# Nanobody design against a cyanobacterial ferredoxin domain

A helical tryptophan, large and aromatic, is the most distinctive residue at this site on a (2Fe-2S) ferredoxin domain-containing protein from Cyanophyceae. The binder is a nanobody of 113 residues. All structures and binding outcomes described here come from computation, not from measurement.

Target sequence: MVSSQLPAGRVVLICQNTACRKAGAAAVATAFEATLQAAAIPEVTLQRCRCLGQCGNGPMVLVLPEQIWYHRVAVDQVVAIVESHLQHGVPVQAWLYRKFHPASGHRSRNR

Starting nanobody: DVQLQASGGGSVQAGGSLRLSCVASQNIEIFVYIGWYRQVPGSQRERVALIIEDKLVYAGSVEGRFTISRDNAKNSIYLQMNNLKPEDSAVYYCRALTRRVYWGQGTQVTVSS

Predicted complex (target, then binder):
Amino acid sequence: MVSSQLPAGRVVLICQNTACRKAGAAAVATAFEATLQAAAIPEVTLQRCRCLGQCGNGPMVLVLPEQIWYHRVAVDQVVAIVESHLQHGVPVQAWLYRKFHPASGHRSRNR
Amino acid sequence: DVQLQASGGGSVQAGGSLRLSCVASQNIEIFVYIGWYRQVPGSQRERVALIIEDKLVYAGSVEGRFTISRDNAKNSIYLQMNNLKPEDSAVYYCRALTRRVYWGQGTQVTVSS
């Protein structure tokens, strides 16, 4: 059994409500579109969405179906999220939204 | 700013071995993604071997023959290339990624039949 590919049917939701847009979510969505197109990753769909219920923590990015949340996402984080998480299945641990992904003994990574 | 310096390329007969090194000007633990790519003239750069967080990823064509490793104390990553084939001939580049993408200059690997 070989399974080096990403899970099928992955969706990236990028919140575009007013608070997230004021924090830069439109530019983040544009960067995701460009980066995903260039990487030609199969079975990843980008969707701009309404509020994800996390006011004040945006720009919020949610990856389904694994339900991985990133918060305060800046444009300069997009390439790493696409290549590490979406292309190779490895979430960027240091950038996870800890409200929904509490740290549990893994090493920290910083910019 | 981060600078990457790749070295260790050269000419070798098929079946031989080479070890590539890439030295970063700063602590390599900051990178989410670091590894090796290669390019033959007229083609796009292709992934060879990567360290992503703690996961090692290899292109299928090199799995079992190449080993990527890192030495955090020396700010370095390495590519041990064994059982080299003529189709491994390429310019090899190291690449690192966090909030910016960094490329090293290439080092030529030439494998003769």
């Amino acid at each position: 059994m070989v399974s080096s590919q990403l899970p099928a049917g992955r969706v990236v939701l990028i919140c575009q409500n007013t608070a997230c847009r004021k924090a830069g979510a439109a530019a983040v969505a544009t960067a995701f579109e460009a980066t995903l197109q260039a990487a030609a990753i199969p079975e990843v769909t980008l969707q701009r969405c309404r509020c994800l219920g996390q006011c004040g923590n945006g720009p919020m990015v949610l990856v389904l179906p694994e339900q991985i949340w990133y918060h305060r996402v800046a444009v300069d984080q997009v390439v790493a999220i696409v290549e590490s998480h979406l292309q190779h299945g490895v979430p960027v641990q240091a950038w996870l939204y800890r409200k929904f992904h509490p740290a549990s003994g893994h090493r920290s990574r910083n910019r | 700013d981060v600078q990457l310096q790749a070295s260790g390329g050269g000419s070798v007969q098929a079946g031989g071995s080479l070890r590539l090194s890439c030295v970063a000007s700063q602590n390599i633990e900051i990178f989410v993604y670091i590894g090796w790519y290669r390019q033959v003239p007229g083609s796009q750069r292709e992934r060879v071997a990567l360290i992503i967080e703690d996961k090692l990823v290899y292109a299928g064509s090199v799995e079992g023959r190449f080993t990527i490793s890192r030495d955090n104390a020396k700010n370095s990553i390495y590519l041990q290339m064994n059982n080299l084939k003529p189709e491994d001939s390429a310019v090899y580049y190291c690449r690192a990624l966090t909030r910016r993408v960094y490329w090293g200059q290439g080092t030529q690997v030439t494998v003769s039949s």

Numbering runs sequentially along each chain and follows no antibody scheme. The tryptophan is target Trp95. The site also includes Asp76, Gln77, Val79, Ala80, Glu83, Ser84, Gln87 and His88 in helices, and Ala74, Val90 and Val92 in loops. Every replacement is made in the nanobody, and each variant is compared with the working design, the best one so far.

## Variant 1

Val32 to Tyr in CDR1, with Val57 to Thr in CDR2, is predicted to be severely damaging. In the working design, Val32 rests against target Val92 and Val57 grazes target His88. The variant cannot be placed on the target with confidence. A bulky phenol may not fit where the small valine sits, though the polar threonine could share the blame.

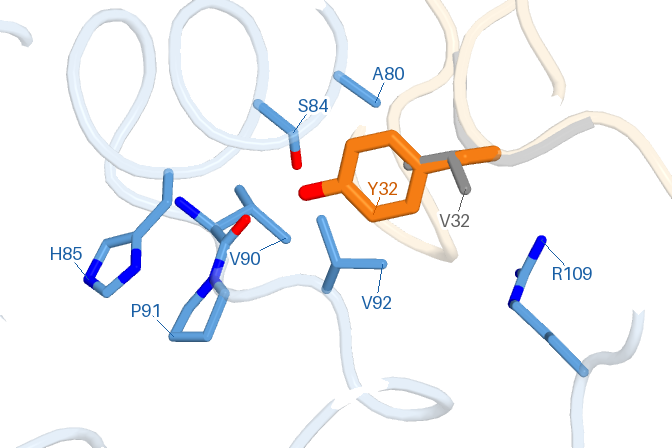
Val32 to Tyr, overlaid on the earlier pose near target Ser84, Val90 and Val92, with the old side chain gray, the new one orange and target residues blue. Here and below, any dashes link polar atoms that lie close in one sampled model; the text counts only contacts that most of the models share.

## Variant 2

The predicted effect of Ile30 to Thr in CDR1 and Thr98 to Arg in CDR3 is strongly negative. Ile30 has no stable contact, and Thr98 only brushes target Asp76, Ala80 and Trp95. No reliable binding arrangement emerges. Arginine may be too long for this spot, but such faint contacts do not explain the loss.

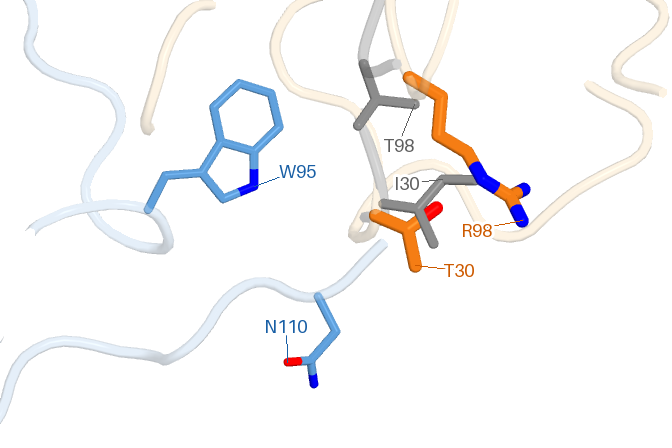
Thr98 to Arg and Ile30 to Thr, overlaid on the earlier pose, with target Trp95 and Asn110.

## Variant 3

Val57 to Leu, together with Arg99 to Tyr in CDR3, is predicted to impair binding greatly. Arg99 lies along target Asp76, Gln77 and Trp95 and forms a salt bridge with the aspartate, whereas Val57 hardly reaches target His88. The variant's placement is uncertain. Tyrosine offers a flat surface but no positive charge, so the lost ion pair is a plausible cause.

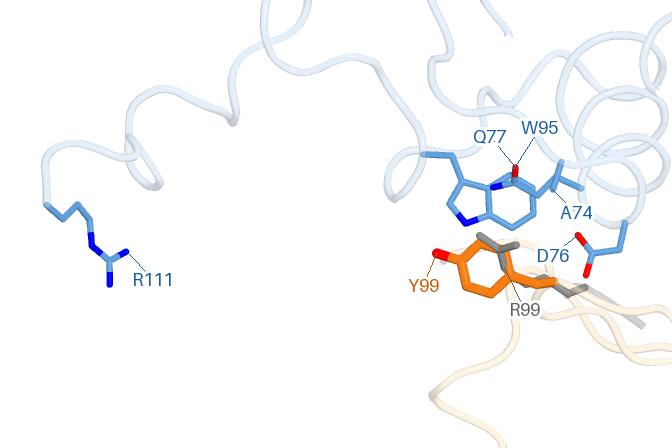
Arg99 to Tyr beside target Asp76, Gln77 and Trp95.

## Variant 4

Thr98 to Leu and Arg100 to Ile, both in CDR3, have a strongly negative predicted effect. Thr98 sits at the fringe of the interface and Arg100 makes no lasting contact, yet the variant has no dependable pose. Hydrophobic residues on both sides of Arg99 might reshape the loop, although the contacts offer no direct explanation.

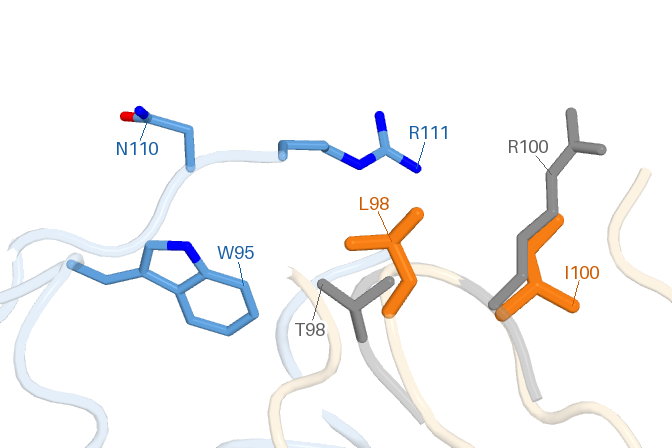
Thr98 to Leu and Arg100 to Ile, overlaid on the earlier pose, with target Trp95, Asn110 and Arg111.

## Variant 5

Combining Glu53 to Ser in CDR2 with Arg99 to Tyr is predicted to be highly damaging. Glu53 leans on target Val90 and Gln93 and hydrogen-bonds to the Gln93 backbone. Serine is much shorter, and tyrosine again removes the charge facing target Asp76. No convincing complex results. Sharing Tyr99 with variant 3 casts suspicion on that replacement without isolating it.

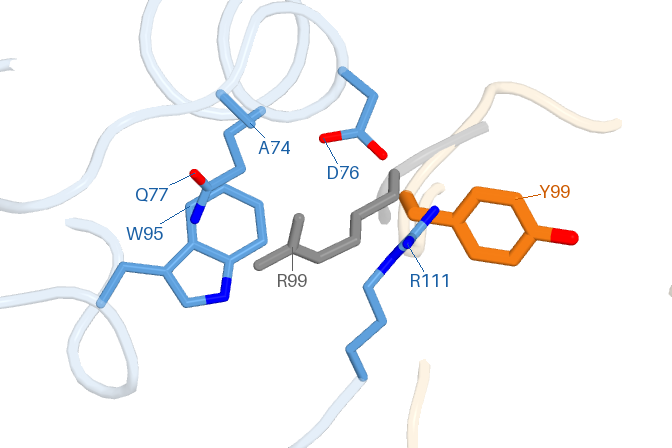
Arg99 to Tyr, overlaid on the earlier pose near target Asp76, Gln77 and Trp95.

## Variant 6

With Val32 to Glu and Glu53 to His, predicted binding is badly impaired. Both original residues touch the target stretch from Val90 to Gln93, and the variant finds no clear position there. A carboxylate is probably a poor partner for nonpolar target Val92, though the histidine's effect cannot be separated out.

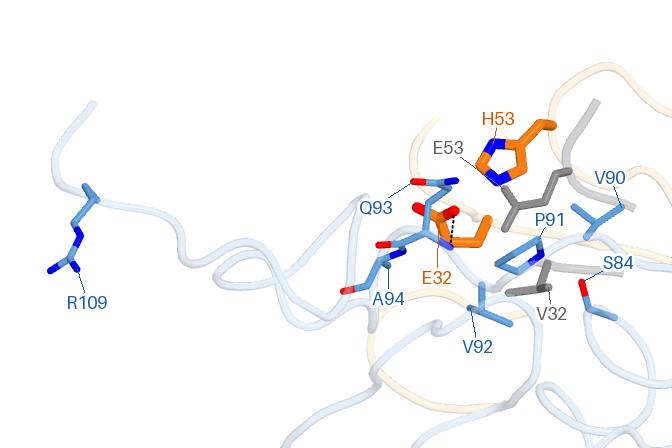
Glu53 to His and Val32 to Glu near target Val90, Val92 and Gln93.

## Variant 7

Asp54 to Ser in CDR2, with Arg95 to Lys in CDR3, is predicted to impair binding. Asp54 only skims target Arg107, while nanobody Arg95 forms a salt bridge with target Glu83. The variant's pose is unreliable. Lysine keeps the charge but lacks arginine's reach and forked hydrogen-bonding group, which may matter for this pairing.

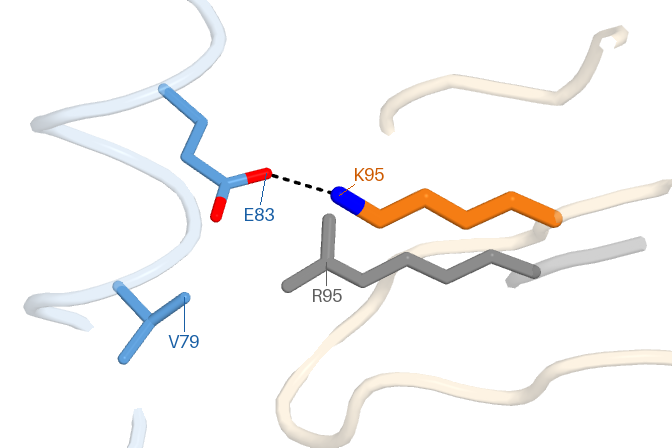
Arg95 to Lys next to target Val79 and Glu83.

## Variant 8

The CDR1 pair Val32 to Pro and Tyr33 to Phe is predicted to be very damaging. Val32 meets target Val92 and Tyr33 lies against target Glu83, but the new loop cannot be positioned with confidence. Proline restricts the backbone, and phenylalanine lacks a hydroxyl to offer the nearby carboxylate. Either could be responsible.

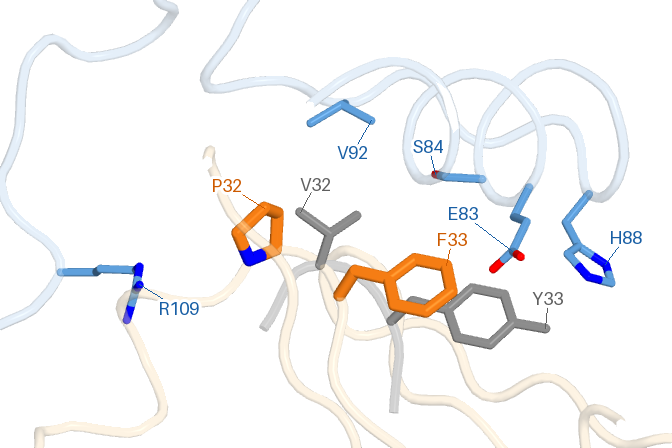
Tyr33 to Phe and Val32 to Pro near target Glu83, Ser84 and Val92.

## Variant 9

For Lys55 to Trp in CDR2 and Arg99 to Trp, the predicted effect is again strongly negative. Lys55 hydrogen-bonds to the backbone of target His88 and touches target Val90, while Arg99 pairs with target Asp76. No trustworthy arrangement remains. Rigid, neutral indoles are probably poor substitutes for flexible cations that combine packing with polar bonds.

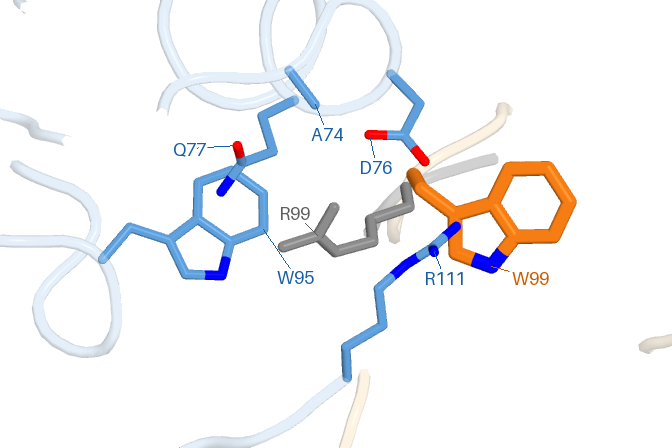
Arg99 to Trp, overlaid on the earlier pose near target Asp76, Gln77 and Trp95.

## Variant 10

Ile52 to Val and Glu53 to Gly, both in CDR2, are predicted to improve binding. Val52 keeps the isoleucine's contacts with target Ser84, His88 and Val90. Gly53 gives up the glutamate's packing and its hydrogen bond to the target Gln93 backbone, so those appear dispensable.

Meanwhile, nanobody Val32 gains contact with target Ala80 and Trp95. A slimmer CDR2 may let CDR1 settle closer, though neither replacement can be credited alone. This variant becomes the working design.

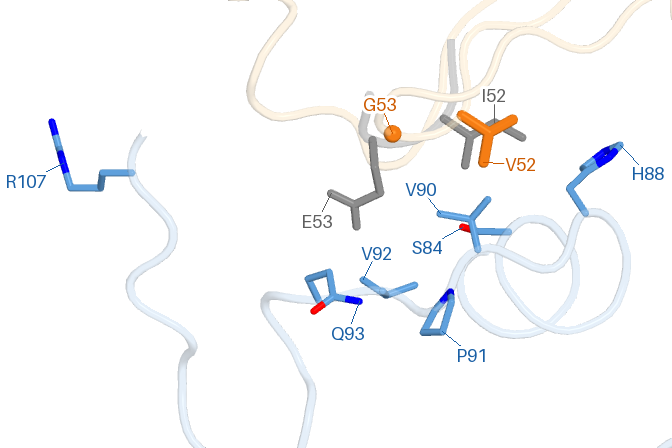
Ile52 to Val and Glu53 to Gly facing target Ser84, His88, Val90 and Gln93.

## Variant 11

Phe31 to Leu in CDR1, paired with Asp54 to Glu, has a negative predicted effect. Neither position holds a steady contact before or after, so the interface does not account for the decline. An indirect change in loop shape is possible. The working design remains variant 10.

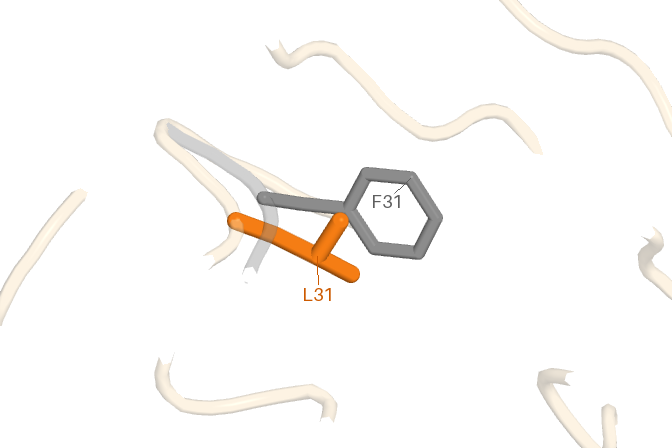
Phe31 to Leu, with no target residue close enough to be drawn.

## Variant 12

Val57 to Asn and Arg99 to Lys are predicted to impair binding severely. Val57 lightly touches target His88, and Arg99 still bridges to target Asp76. The variant lacks a well-defined pose. Positive charge at position 99 may not be enough, or the polar asparagine may disturb CDR2.

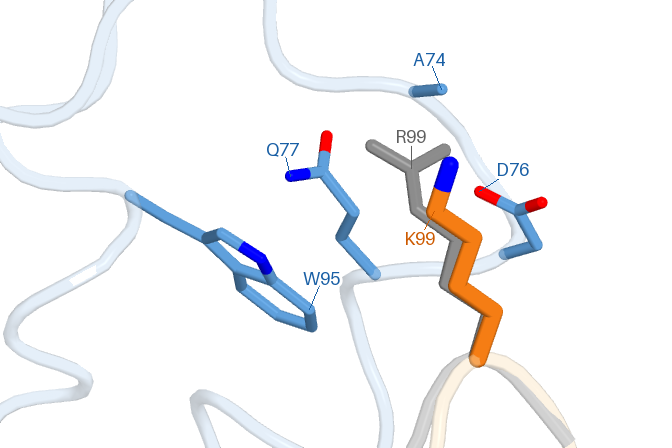
Arg99 to Lys, overlaid on the earlier pose near target Asp76, Gln77 and Trp95.

## Variant 13

Phe31 to Leu, this time with Tyr33 to Asn, is predicted to be highly advantageous. Position 31 stays out of steady contact. In the working design, Tyr33 both presses against target Glu83 and hydrogen-bonds to it. Asn33 drops that packing and hydrogen-bonds to both target Glu83 and Ser84, while nanobody Leu50 loses its contact with target His88.

A compact amide, able to donate and accept hydrogen bonds, seems well matched to this polar part of the helix. Since Leu31 also appears in the weaker variant 11, Asn33 is the likelier contributor, but it is not tested alone. Both replacements enter the working design.

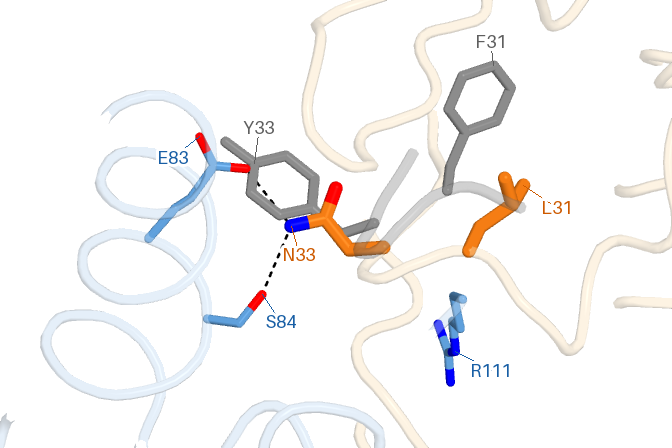
Tyr33 to Asn and Phe31 to Leu, with target Glu83 and Ser84.

## Variant 14

Ile30 to Asn with Arg100 to Lys is predicted to be tolerated, leaving binding about the same. Neither position engages the target steadily in either design, which fits the neutral result. The replacements are not carried forward.

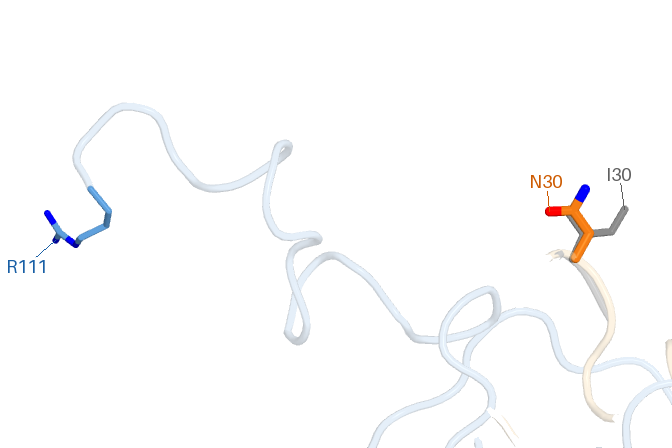
Ile30 to Asn near target Arg111.

## Variant 15

The predicted effect of Leu31 to Met and Arg99 to Gly is sharply negative. Leu31 has no regular partner on the target, whereas Arg99 covers target Asp76, Gln77 and Trp95. The variant cannot be placed reliably. Glycine removes both the packing surface and the salt bridge and may loosen CDR3, making it the more probable cause.

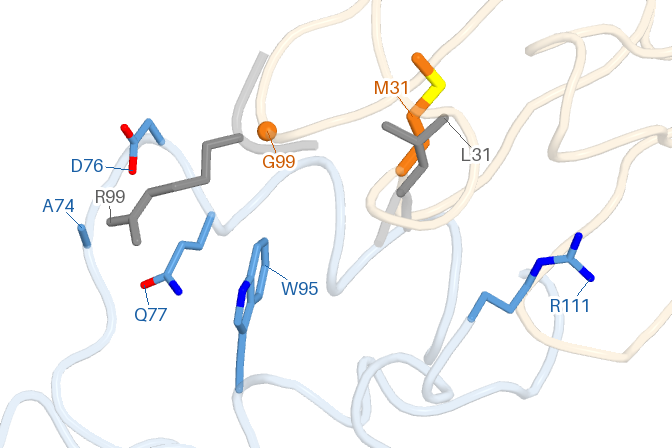
Arg99 to Gly and Leu31 to Met, with target Asp76, Gln77 and Trp95.

## Variant 16

Asn33 to Gly combined with Arg99 to Lys is predicted to be damaging. Gly33 loses the hydrogen bonds to target Glu83 and Ser84. Lys99 still lies against target Asp76, Gln77 and Trp95, but without the salt bridge. Both polar losses plausibly contribute, and the working design stays as it is.

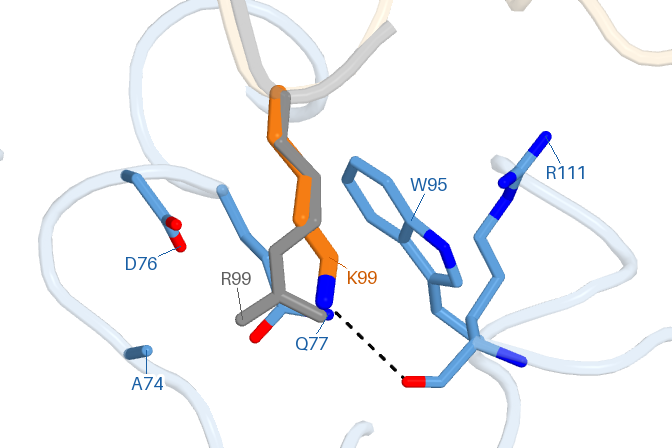
Arg99 to Lys beside target Asp76, Gln77 and Trp95.

## The resulting design

Variant 13 is the best overall, carrying Phe31 to Leu, Tyr33 to Asn, Ile52 to Val and Glu53 to Gly. Its predicted binding is far better than that of the starting nanobody, and its modelled interface is moderately confident.

Final sequence: DVQLQASGGGSVQAGGSLRLSCVASQNIEILVNIGWYRQVPGSQRERVALIVGDKLVYAGSVEGRFTISRDNAKNSIYLQMNNLKPEDSAVYYCRALTRRVYWGQGTQVTVSS

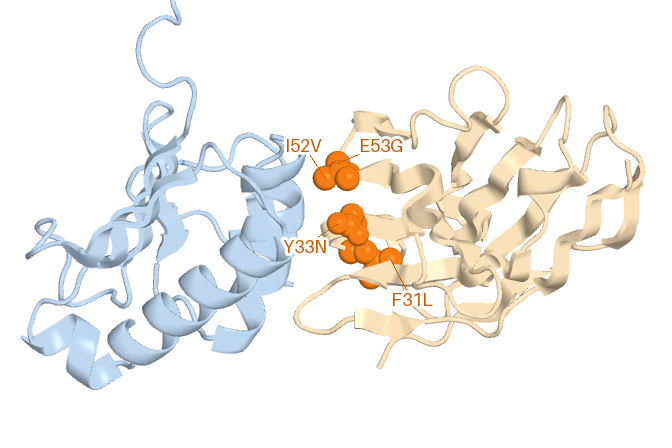
The whole final complex, with the target pale blue, the nanobody pale orange and side chains that differ from the start as orange spheres.

## What this target wants

The predictions favor arginines facing the site's acidic residues: nanobody Arg99 at target Asp76, also lying along Gln77 and Trp95, and nanobody Arg95 at target Glu83. Every variant that replaces either arginine fares worse, even with lysine, although each also carries another replacement. At nanobody position 33, a short amide reaching target Glu83 and Ser84 is favored.

Modest aliphatic side chains supply much of the packing. Nanobody Val32 meets target Ala80, Val92 and Trp95, Val52 meets target Ser84 and Val90, and Val57 meets target His88. Nanobody Leu97, never varied, covers target Ala80 and Glu83. Nanobody Lys55 adds a hydrogen bond to the target His88 backbone and contact with target Val90. Position 53 appears to need no side chain, at least alongside Val52.

The predictions argue against aromatics or glycine at nanobody position 99, and against bulk, charge or proline at 32. They also suggest caution at 55, 57 and 98. Because all replacements come in pairs, these preferences remain inferences.